The target is a STAS domain protein from Enterobacteriaceae, and the sequence used here may be one domain of the full protein.

Target sequence: MTPQLTWTREADTLVLAGELDQDVLAPLWDARVEAMNGVTRIDLSQISRVDTGGLALLAHLVNQAKKQGNAVSLSGVNDKVYALAQLYNLPEDVLPRM

The site is mostly helical, a hydrophobic surface bordered by polar and charged side chains. The binder is an antibody Fv of 234 residues.

Starting design: VH: EVQLVESGGGLVQPGGSLRLSCAASGFLFEFAQMHWVRQAPGKGLEWVARIFTYFGNTRYADSVKGRFTISADTSKNTAYLQMNSLRAEDTAVYYCARSDGFDSDYGLFLGYWGQGTLVTVSS VL: DIQMTQSPSSLSASVGDRVTITCRASQDLYKFDRYLLAWYQQKPGKAPKLLIYWADSLQSGVPSRFSGSGSGTDFTLTISSLQPEDFATYYCQQSYDGPWTFGQGTKVEIK

Folding the sequences together gives this model.
């Protein structure tokens, strides 16, 4: 079976499951407006891995919410993800505080 | 299917300039990391440059820093390599590649390659 | 910069032989619970093709006769039973830190 990315809505939380990598992002990218409607938290606790494409998608979703006046936070993110963003010299505001 | 097609190679005199293009399809280009890797005739592979398309941040080999600029145009799904102040030692086949990495930026590996475009720097 | 040294520079082998190629890094490549090294195959006039990533993970579509192993600074690509299509040049590449340097290559020729 090919790894997949799935998402579900629990109140104001978007719960992601599977893998966040560049080869499986397209379904969530295409559905991003509906998926993010009313979301204040993205939960990554069921994500088994994140690559740099997945990181960029997350940063995009958070930034789009900010531009619309919404605060979105991430949960279930380990320190490895933040350390990797620093190692690639990504802007400090790419990921929200937990 | 992922496809990468390079173009823009040719013959150029030392000190000249050339811009290479890499047309990409079959993936979300805006979220990819794109690389240029070159191979001089009869020689091994040399990594040249990388851009992380979404953030626009770049890295360069010391041998090209200050002379080459990697860029991307997401509206055209195309990466570029602007090569200035060319030298004879820049003569090579230039490959465009997309990297992948699981769990880490440090796990970058070049899973997809174009067919290459030849740049010849000669008087 | 991390220097990558391959051995041997070339070898001759027959179909069916077990072939091993080694790659040594100038520093330990361990980070984030894996060894950050890749192996590529290149045939004349063609682009390189990824075989192995993270030292021992087989890329999708690559025959299982290819395997990678090693730790620290020393890594090995093994072809368990050489096939006619495996005559090519092989490169290792460190994925630890930019610039992401390659080894000088190992040419595998028919005996």
């Amino acid at each position: 079976m090919t790894p997949q990315l799935t998402w579900t809505r629990e109140a104001d939380t978007l719960v992601l499951a599977g893998e966040l990598d560049q080869d499986v992002l397209a379904p969530l990218w295409d559905a991003r407006v509906e998926a993010m409607n009313g979301v204040t938290r993205i939960d990554l606790s069921q994500i088994s891995r994140v690559d740099t494409g997945g990181l960029a998608l997350l940063a995009h979703l958070v930034n789009q919410a900010k531009k619309q006046g919404n605060a979105v936070s991430l949960s279930g993110v380990n320190d490895k993800v933040y350390a990797l963003a620093q190692l690639y010299n990504l802007p400090e505001d790419v990921l929200p505080r937990m | 299917e992922v496809q990468l097609v390079e173009s823009g190679g040719g013959l150029v005199q030392p000190g000249g300039s050339l811009r290479l293009s890499c047309a990409a399809s079959g993936f979300l280009f805006e979220f990819a990391q794109m690389h240029w890797v070159r191979q001089a005739p009869g020689k091994g592979l040399e990594w040249v440059a990388r851009i992380f398309t979404y953030f626009g941040n770049t890295r360069y080999a010391d041998s090209v820093k200050g002379r080459f600029t990697i860029s991307a145009d997401t509206s055209k799904n195309t990466a570029y390599l602007q090569m200035n102040s060319l030298r004879a030692e820049d003569t090579a086949v230039y490959y465009c590649a997309r990297s992948d990495g699981f769990d880490s930026d440090y796990g970058l590996f070049l899973g997809y390659w174009g067919q290459g475009t030849l740049v010849t720097v000669s008087s | 910069d991390i220097q990558m040294t391959q051995s041997p520079s070339s070898l001759s082998a027959s179909v069916g032989d077990r072939v091993t190629i080694t790659c040594r890094a100038s520093q330990d490549l361990y980070k984030f619970d894996r060894y950050l090294l890749a192996w590529y195959q290149q045939k004349p006039g063609k682009a390189p093709k990824l075989l192995i990533y993270w030292a021992d993970s087989l890329q999708s579509g690559v025959p299982s006769r290819f395997s990678g192993s090693g730790s620290g600074t020393d890594f090995t690509l093994t072809i368990s039973s050489l096939q006619p299509e495996d005559f090519a040049t092989y490169y290792c590449q460190q994925s630890y830190d930019g610039p992401w340097t390659f080894g000088q290559g190992t040419k595998v020729e028919i005996k």

Numbering is sequential along each chain. Antibody residues carry a VH or VL label, and unlabelled residues belong to the target. All structures and outcomes here are computed predictions, and none comes from an experiment.

At the start, CDR-H1 lays VH Leu28 and VH Phe31 across a patch formed by Leu25, Ala26, Trp29, Ala56 and Leu57. CDR-H2 gathers VH Phe52, VH Tyr54 and VH Phe55 around Ala56. CDR-H3 stretches from Gln22 and Asp23 to Leu87 and Tyr88, with VL Phe32 also meeting Leu87. Each variant is built on the best design so far, which we call the template, and is compared with it.

## Variant 1

VH S99F with VH F102Y ranks about level with the template, so neither is kept. In CDR-H3, VH Phe99 retains the backbone hydrogen bond to Gln22 and reaches Thr52, while VH Tyr102 settles against Arg49 and Asp51, which the phenylalanine only grazes. VH Gln33 loses its hydrogen bond to Thr52, which may offset the added packing.

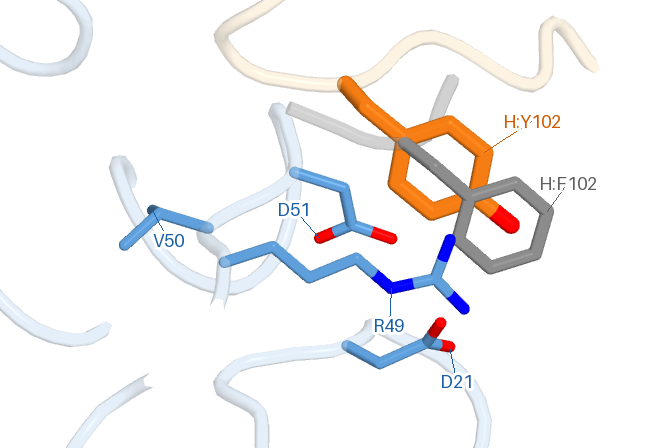
VH F102Y, with the old side chain in gray, the new one in orange, and target Asp21, Arg49, Val50 and Asp51 in blue. Dashes in these pictures mark polar contacts in a single prediction; a bond that most other predictions lack is treated as absent in the text.

## Variant 2

Combining VH F31Q and VL F32W is predicted to weaken binding severely. In the template, VH Phe31 lies against Trp29, Ala56 and Leu57, and VL Phe32 in CDR-L1 against Leu87. The variant cannot be placed reliably on the target. A polar amide probably suits the Trp29 patch poorly, although the bulkier VL ring could also be responsible.

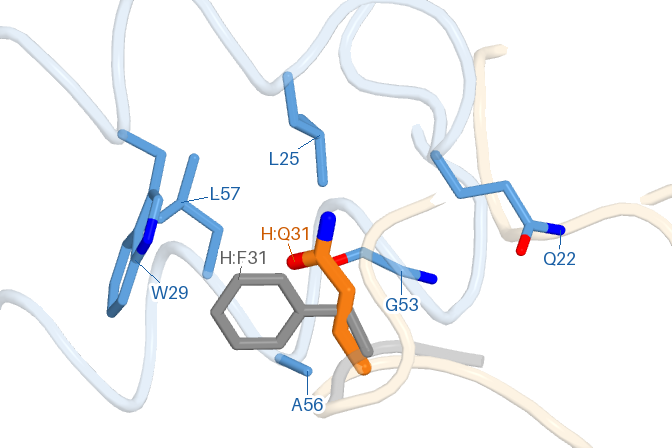
VH F31Q, laid onto the template's pose, near target Leu25, Trp29, Ala56 and Leu57.

## Variant 3

With VH F102E and VH D105I, the design ranks lower. Both CDR-H3 positions start with only glancing contacts. VH Glu102 remains at the fringe, near Asp23 and Arg49, and VH Ile105 rests on Arg49 whereas the aspartate brushes Leu84. The hydrogen bond from VH Gln33 to Thr52 disappears, but variant 1 loses it without penalty, so the contacts do not fully explain the drop.

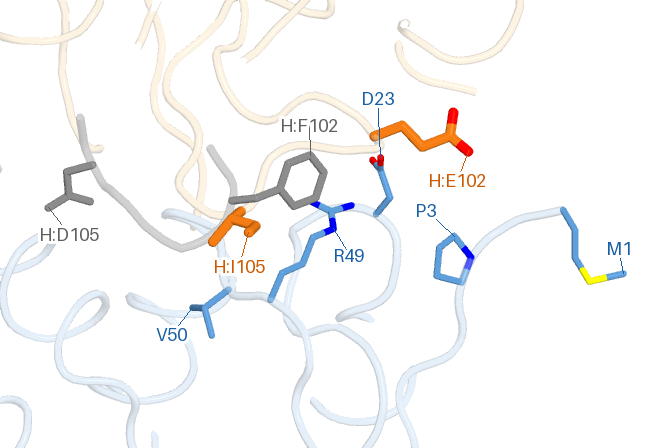
VH F102E and VH D105I, with the old binder laid onto the new pose, near target Asp23, Arg49 and Val50.

## Variant 4

The CDR-H2 pair VH Y54F and VH F55N is predicted to impair binding greatly. VH Tyr54 ordinarily contacts Ala56 and hydrogen bonds to His60, while VH Phe55 covers Ala56, Ala59, Leu90 and Val94. No dependable pose emerges for the variant. It gives up both a hydroxyl and a ring that shields nonpolar surface, and either loss could matter.

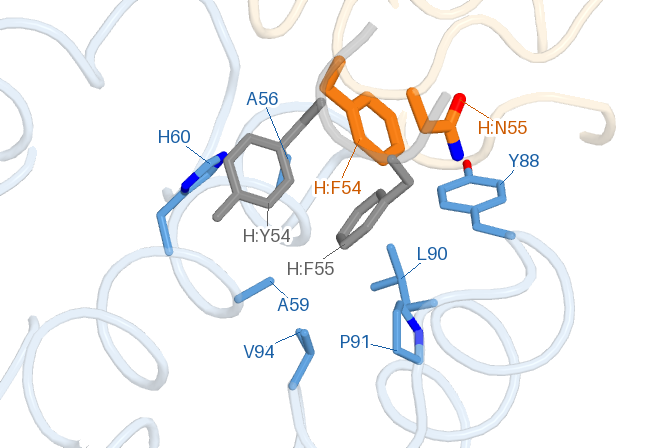
VH Y54F and VH F55N beside target Ala56, Ala59, His60, Leu90 and Val94.

## Variant 5

VH Y54W plus VH D103L ranks far lower. An indole replaces the phenol at Ala56 and His60, and leucine replaces the CDR-H3 aspartate lying against Arg49. The larger ring may fit poorly against the helix, but the modelled complex is too uncertain to show this or to separate the substitutions.

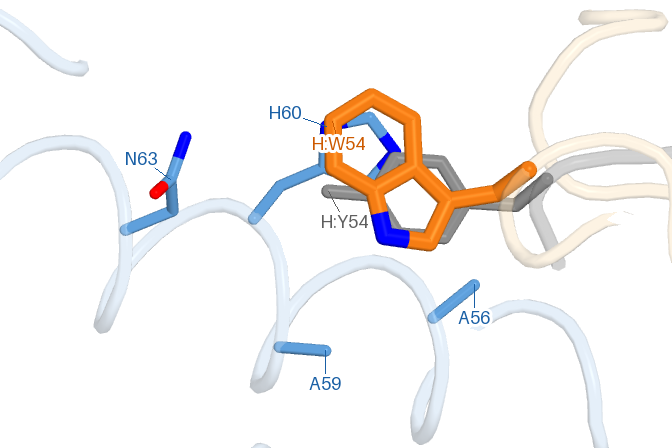
VH Y54W with target Ala56, Ala59, His60 and Asn63.

## Variant 6

Together, VH L28V and VH Y112Q are predicted to improve binding, and this design becomes the template. In CDR-H1, valine reaches the same Leu25, Ala26 and Trp29 as leucine, so a shorter hydrophobic side chain appears sufficient. VH position 112, at the end of CDR-H3, makes no persistent target contact with either residue. Elsewhere, VH Ser104 gains contact with Leu87, but the source of the improvement remains unclear.

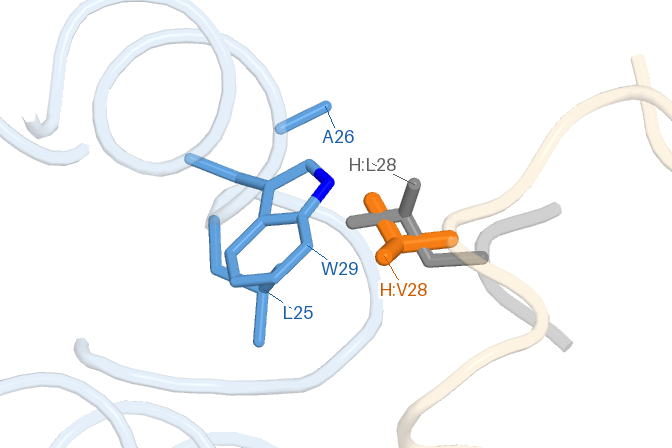
VH L28V against target Leu25, Ala26 and Trp29.

## Variant 7

A steep loss of binding is predicted for VH F31Y with VH Y54F. In the new template, VH Phe31 nestles among Leu25, Trp29, Gly53, Ala56, Leu57 and His60, and VH Tyr54 hydrogen bonds to the His60 backbone. The pair adds a hydroxyl in largely nonpolar surroundings and removes one from a residue with a polar partner. Either could explain why the variant finds no convincing placement.

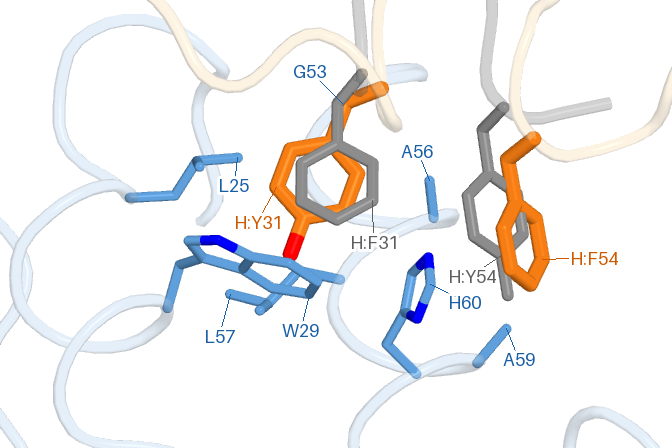
VH F31Y and VH Y54F among target Leu25, Trp29, Ala56, Leu57 and His60.

## Variant 8

VH F31M and VH R98Y are predicted to diminish binding sharply. Methionine keeps the residue facing Trp29 hydrophobic, though more flexible. Tyrosine, however, cannot reproduce the salt bridge that VH Arg98, at the base of CDR-H3, makes with Asp23 while leaning on Gln22. The missing charge is a plausible cause, but there is no trustworthy pose to check.

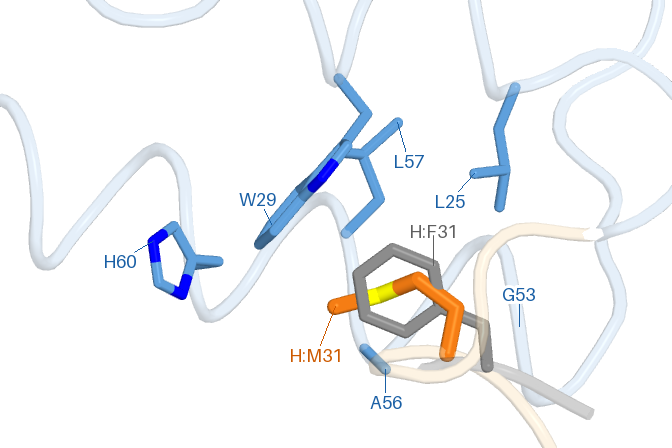
VH F31M with target Leu25, Trp29, Gly53, Ala56, Leu57 and His60.

## Variant 9

Introducing VH F55D and VH N57K sends the design far down the ranking. In the template's CDR-H2, VH Phe55 covers Ala56 and Ala59, and VH Asn57 just reaches Tyr88. The variant's position is unresolved. A carboxylate beside those alanines would shed water with no countercharge on the helix to meet it, which is probably costly, and the lysine may contribute too.

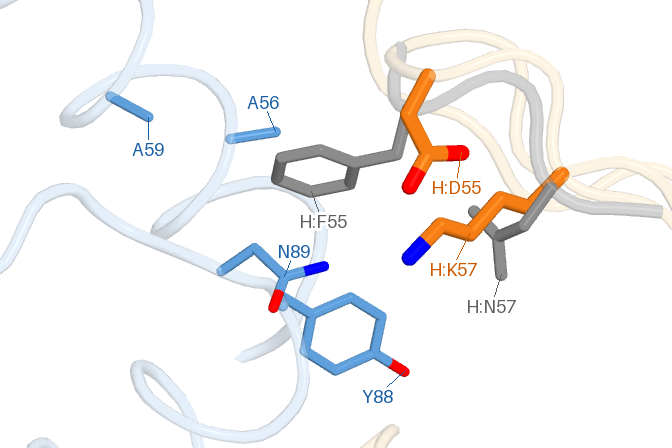
VH F55D and VH N57K near target Ala56, Ala59, Tyr88 and Asn89.

## Variant 10

For VH Y54I with VH S99W, predicted binding is much weaker. Isoleucine offers neither the flat ring nor the hydroxyl that VH Tyr54 presents to Ala56 and His60. VH Ser99 bonds to Gln22 through its backbone, and that position tolerates phenylalanine in variant 1. Suspicion therefore falls more on the isoleucine, though without a reliable pose the tryptophan cannot be cleared.

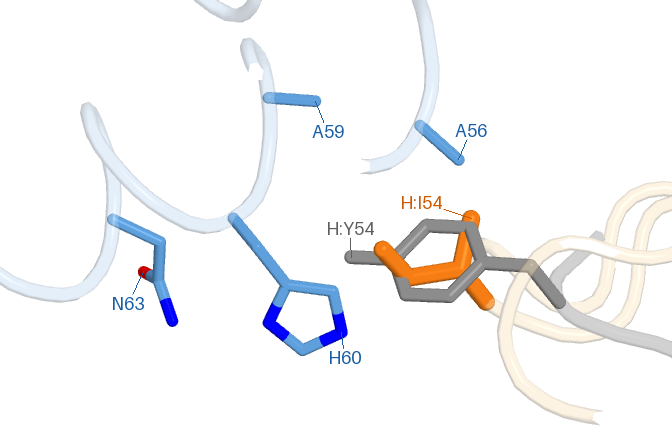
VH Y54I beside target Ala56, Ala59, His60 and Asn63.

## Variant 11

The neighbouring substitutions VH S99D and VH D100K are predicted to strengthen binding, and both enter the template. VH Asp99 preserves the backbone hydrogen bond to Gln22, and VH Lys100 adds its own where the aspartate only skims that residue. The contact between VH Ser104 and Leu87 lapses. Lysine may also suit the vicinity of acidic Asp23 better, although no new salt bridge appears.

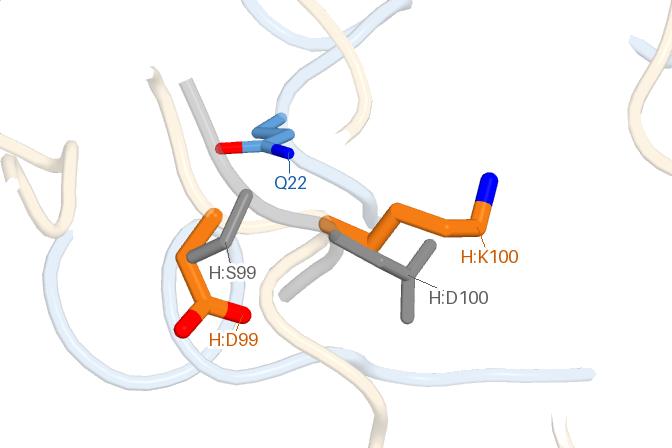
VH S99D and VH D100K next to target Gln22.

## Variant 12

VH Y54F paired with VH R98K ranks far below the template. Both are conservative changes, yet the complex no longer has a well-defined arrangement. Phenylalanine lacks the hydroxyl available to His60, and lysine keeps the charge facing Asp23 but has less reach than arginine and no flat guanidinium group. Precise polar geometry may matter at either position or both.

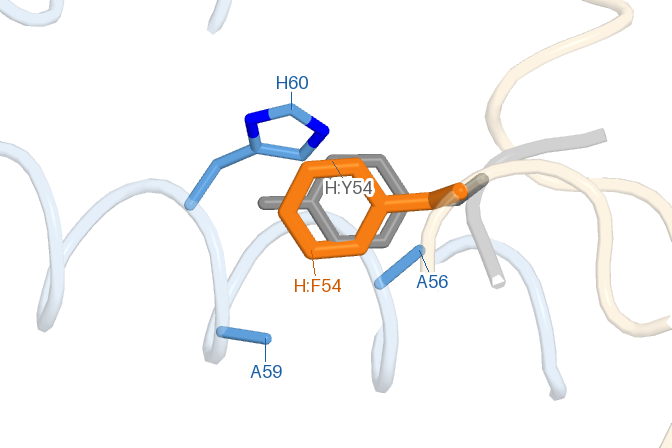
VH Y54F with target Ala56, Ala59 and His60.

## Variant 13

VH F52L and VH S104L are predicted to impair binding. In CDR-H2, VH Phe52 spans Thr52, Ala56 and Tyr88, whereas leucine holds only Tyr88. VH Gly101 also loses a backbone hydrogen bond to Thr52, though VH Gln33 gains contact there. VH Leu104 meets Lys80, Ala83 and Leu84, where serine merely brushes Leu87. This new packing apparently fails to compensate for losses at the centre of the site.

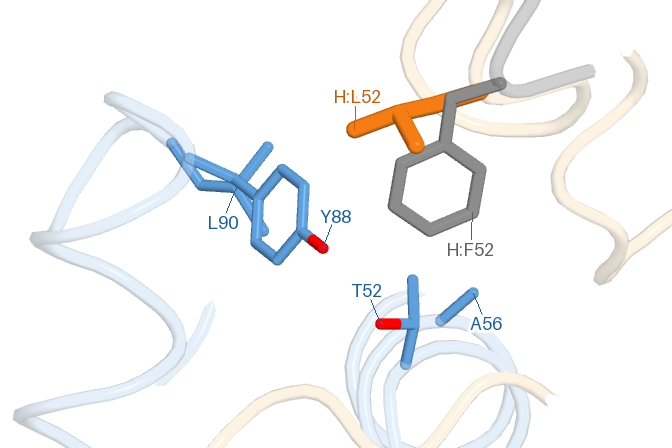
VH F52L among target Thr52, Ala56, Tyr88 and Leu90.

## Variant 14

The combination of VH R98I and VH D99I is predicted to weaken binding drastically. It removes the arginine that pairs with Asp23 and puts branched hydrophobic residues where the template's backbone bonds to Gln22. The new contacts cannot be read with confidence, but a poor match to this polar loop is a reasonable inference.

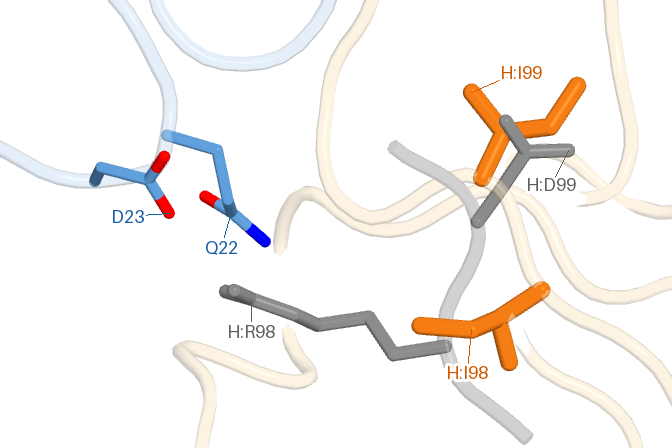
VH R98I and VH D99I facing target Gln22 and Asp23.

## Variant 15

VH F31L with VH Y106Q is predicted to boost binding, and both are carried forward. VH Leu31 keeps Leu25, Trp29, Ala56 and Leu57 while releasing Gly53 and His60. In CDR-H3, VH Gln106 gives up the tyrosine's contact with Leu87 and finds no lasting replacement. Leucine may sit more comfortably in the hydrophobic patch, but the contacts alone do not account for the gain.

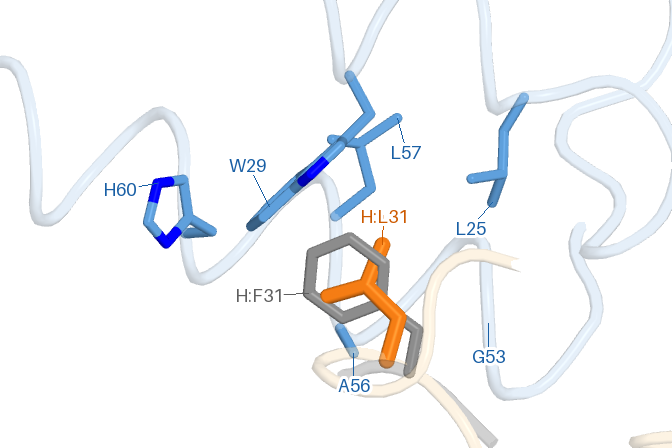
VH F31L with target Leu25, Trp29, Gly53, Ala56, Leu57 and His60.

## Variant 16

The design carrying VH F55V and VH S104M ranks lower. VH Phe55 covers Ala56, Ala59 and Leu90, while valine scarcely reaches Leu90, which VH Tyr54 now contacts. VH Met104 trades the serine's light touch on Leu87 for packing and a backbone hydrogen bond with Tyr88, and VH Gln33 loses its own bond to Tyr88. Uncovering the alanines is a likely cost, though this exchange may also count.

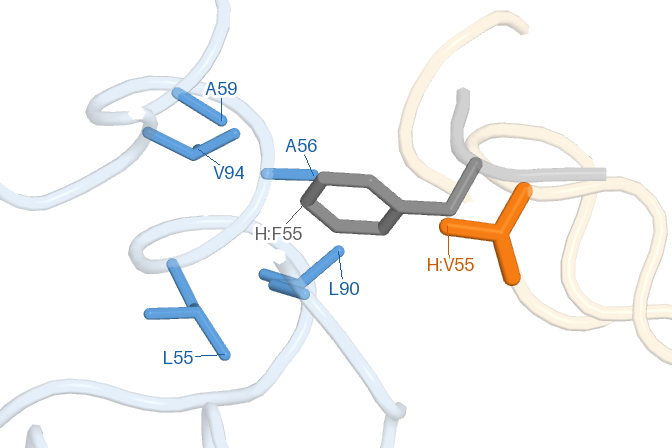
VH F55V near target Leu55, Ala56, Ala59, Leu90 and Val94.

## Variant 17

Predicted binding diminishes with VH F55A and VH D103E. Alanine leaves Ala56 and Ala59 and retains only a trace of contact with Leu90. VH Glu103 lies against Arg49, whereas the template's aspartate meets Leu84. New contacts form from VH Leu31 to Gly53, VH Tyr54 to Leu90 and VH Asp105 to Leu87, but they seem not to make up for the missing ring.

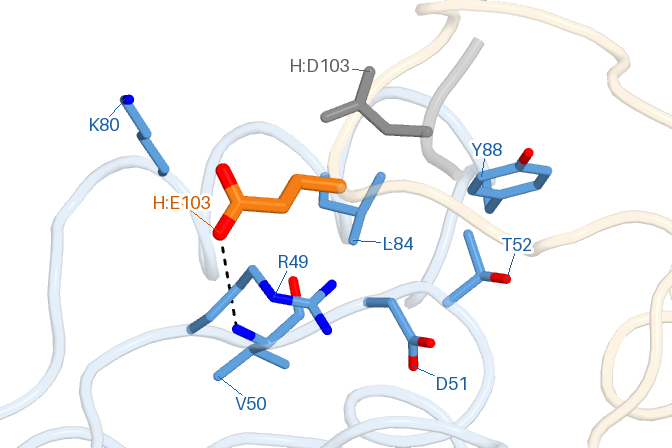
VH D103E among target Arg49, Asp51, Lys80, Leu84 and Tyr88.

## Variant 18

VH F55V alongside VH R98N ranks much lower. Valine keeps only Leu90, and VH Asn98 loses the Asp23 salt bridge and hardly meets Gln22. The antibody shifts, so that VH Lys100 pairs with Asp23, VH Phe102 meets Tyr88 and VH Asp103 meets Asp51, while VH Gly101 loses its backbone hydrogen bonding to Thr52. The drop exceeds that of variant 16, which shares the valine, suggesting that the arginine helps hold the loop in register.

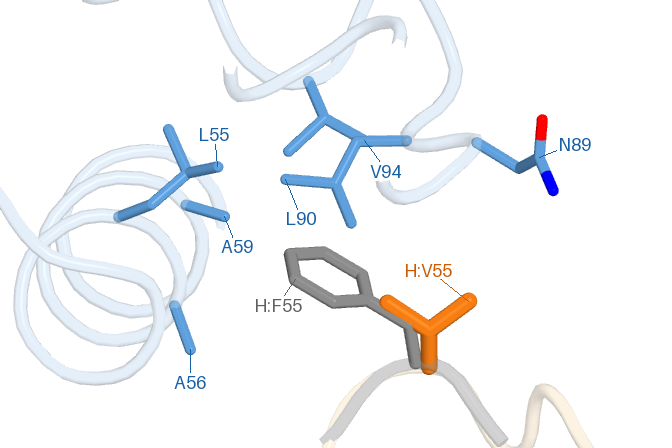
VH F55V with target Ala56, Ala59, Asn89, Leu90 and Val94.

## The resulting design

The best design is variant 15, which ranks far higher than the start and has a confidently predicted interface. It carries VH L28V, F31L, S99D, D100K, Y106Q and Y112Q, with VL unchanged.

Final sequence: VH: EVQLVESGGGLVQPGGSLRLSCAASGFVFELAQMHWVRQAPGKGLEWVARIFTYFGNTRYADSVKGRFTISADTSKNTAYLQMNSLRAEDTAVYYCARDKGFDSDQGLFLGQWGQGTLVTVSS VL: DIQMTQSPSSLSASVGDRVTITCRASQDLYKFDRYLLAWYQQKPGKAPKLLIYWADSLQSGVPSRFSGSGSGTDFTLTISSLQPEDFATYYCQQSYDGPWTFGQGTKVEIK

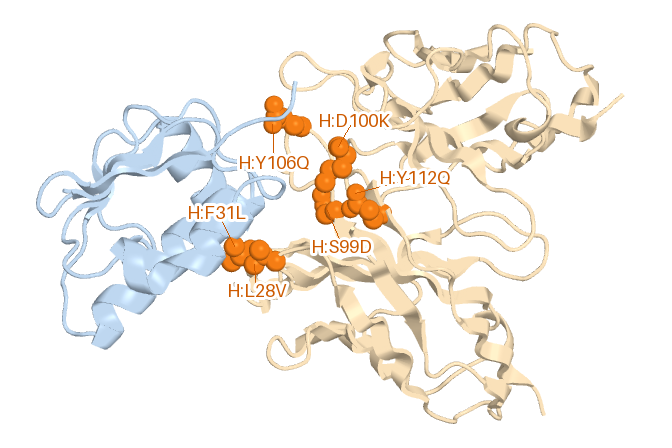
The whole final complex, with the target in pale blue, the binder in pale orange and side chains that differ from the start as orange spheres.

## What this target wants

The modelled interface is carried by VH. Because substitutions come in pairs throughout, preferences at single positions remain inferences.

On the patch around Leu25, Trp29 and Leu57, the predictions favor compact hydrophobic side chains, namely VH Val28 and VH Leu31. An aromatic ring is unnecessary at VH position 31, and variants with glutamine, tyrosine or methionine there fare badly.

Around Ala56 they favor the original aromatic cluster, with VH Phe52 toward Thr52 and Tyr88, VH Tyr54 against His60, and VH Phe55 over Ala59 and Leu90. Every variant that alters one of these ranks lower. Tyrosine is the preferred choice at VH position 54, although its hydrogen bond to His60 is absent from the final model and may not be the whole reason.

At the polar edge, the predictions favor VH Arg98 opposite Asp23, with VH Asp99 and VH Lys100 offering backbone hydrogen bonds to Gln22. VH Gln33, VH Asn57 and VH Gly101 complete the hydrogen bonding around Thr52 and Tyr88. The changes to avoid are replacing that arginine, putting small or polar residues in place of the CDR-H2 rings, and trading those central contacts for extra packing at the tip of CDR-H3.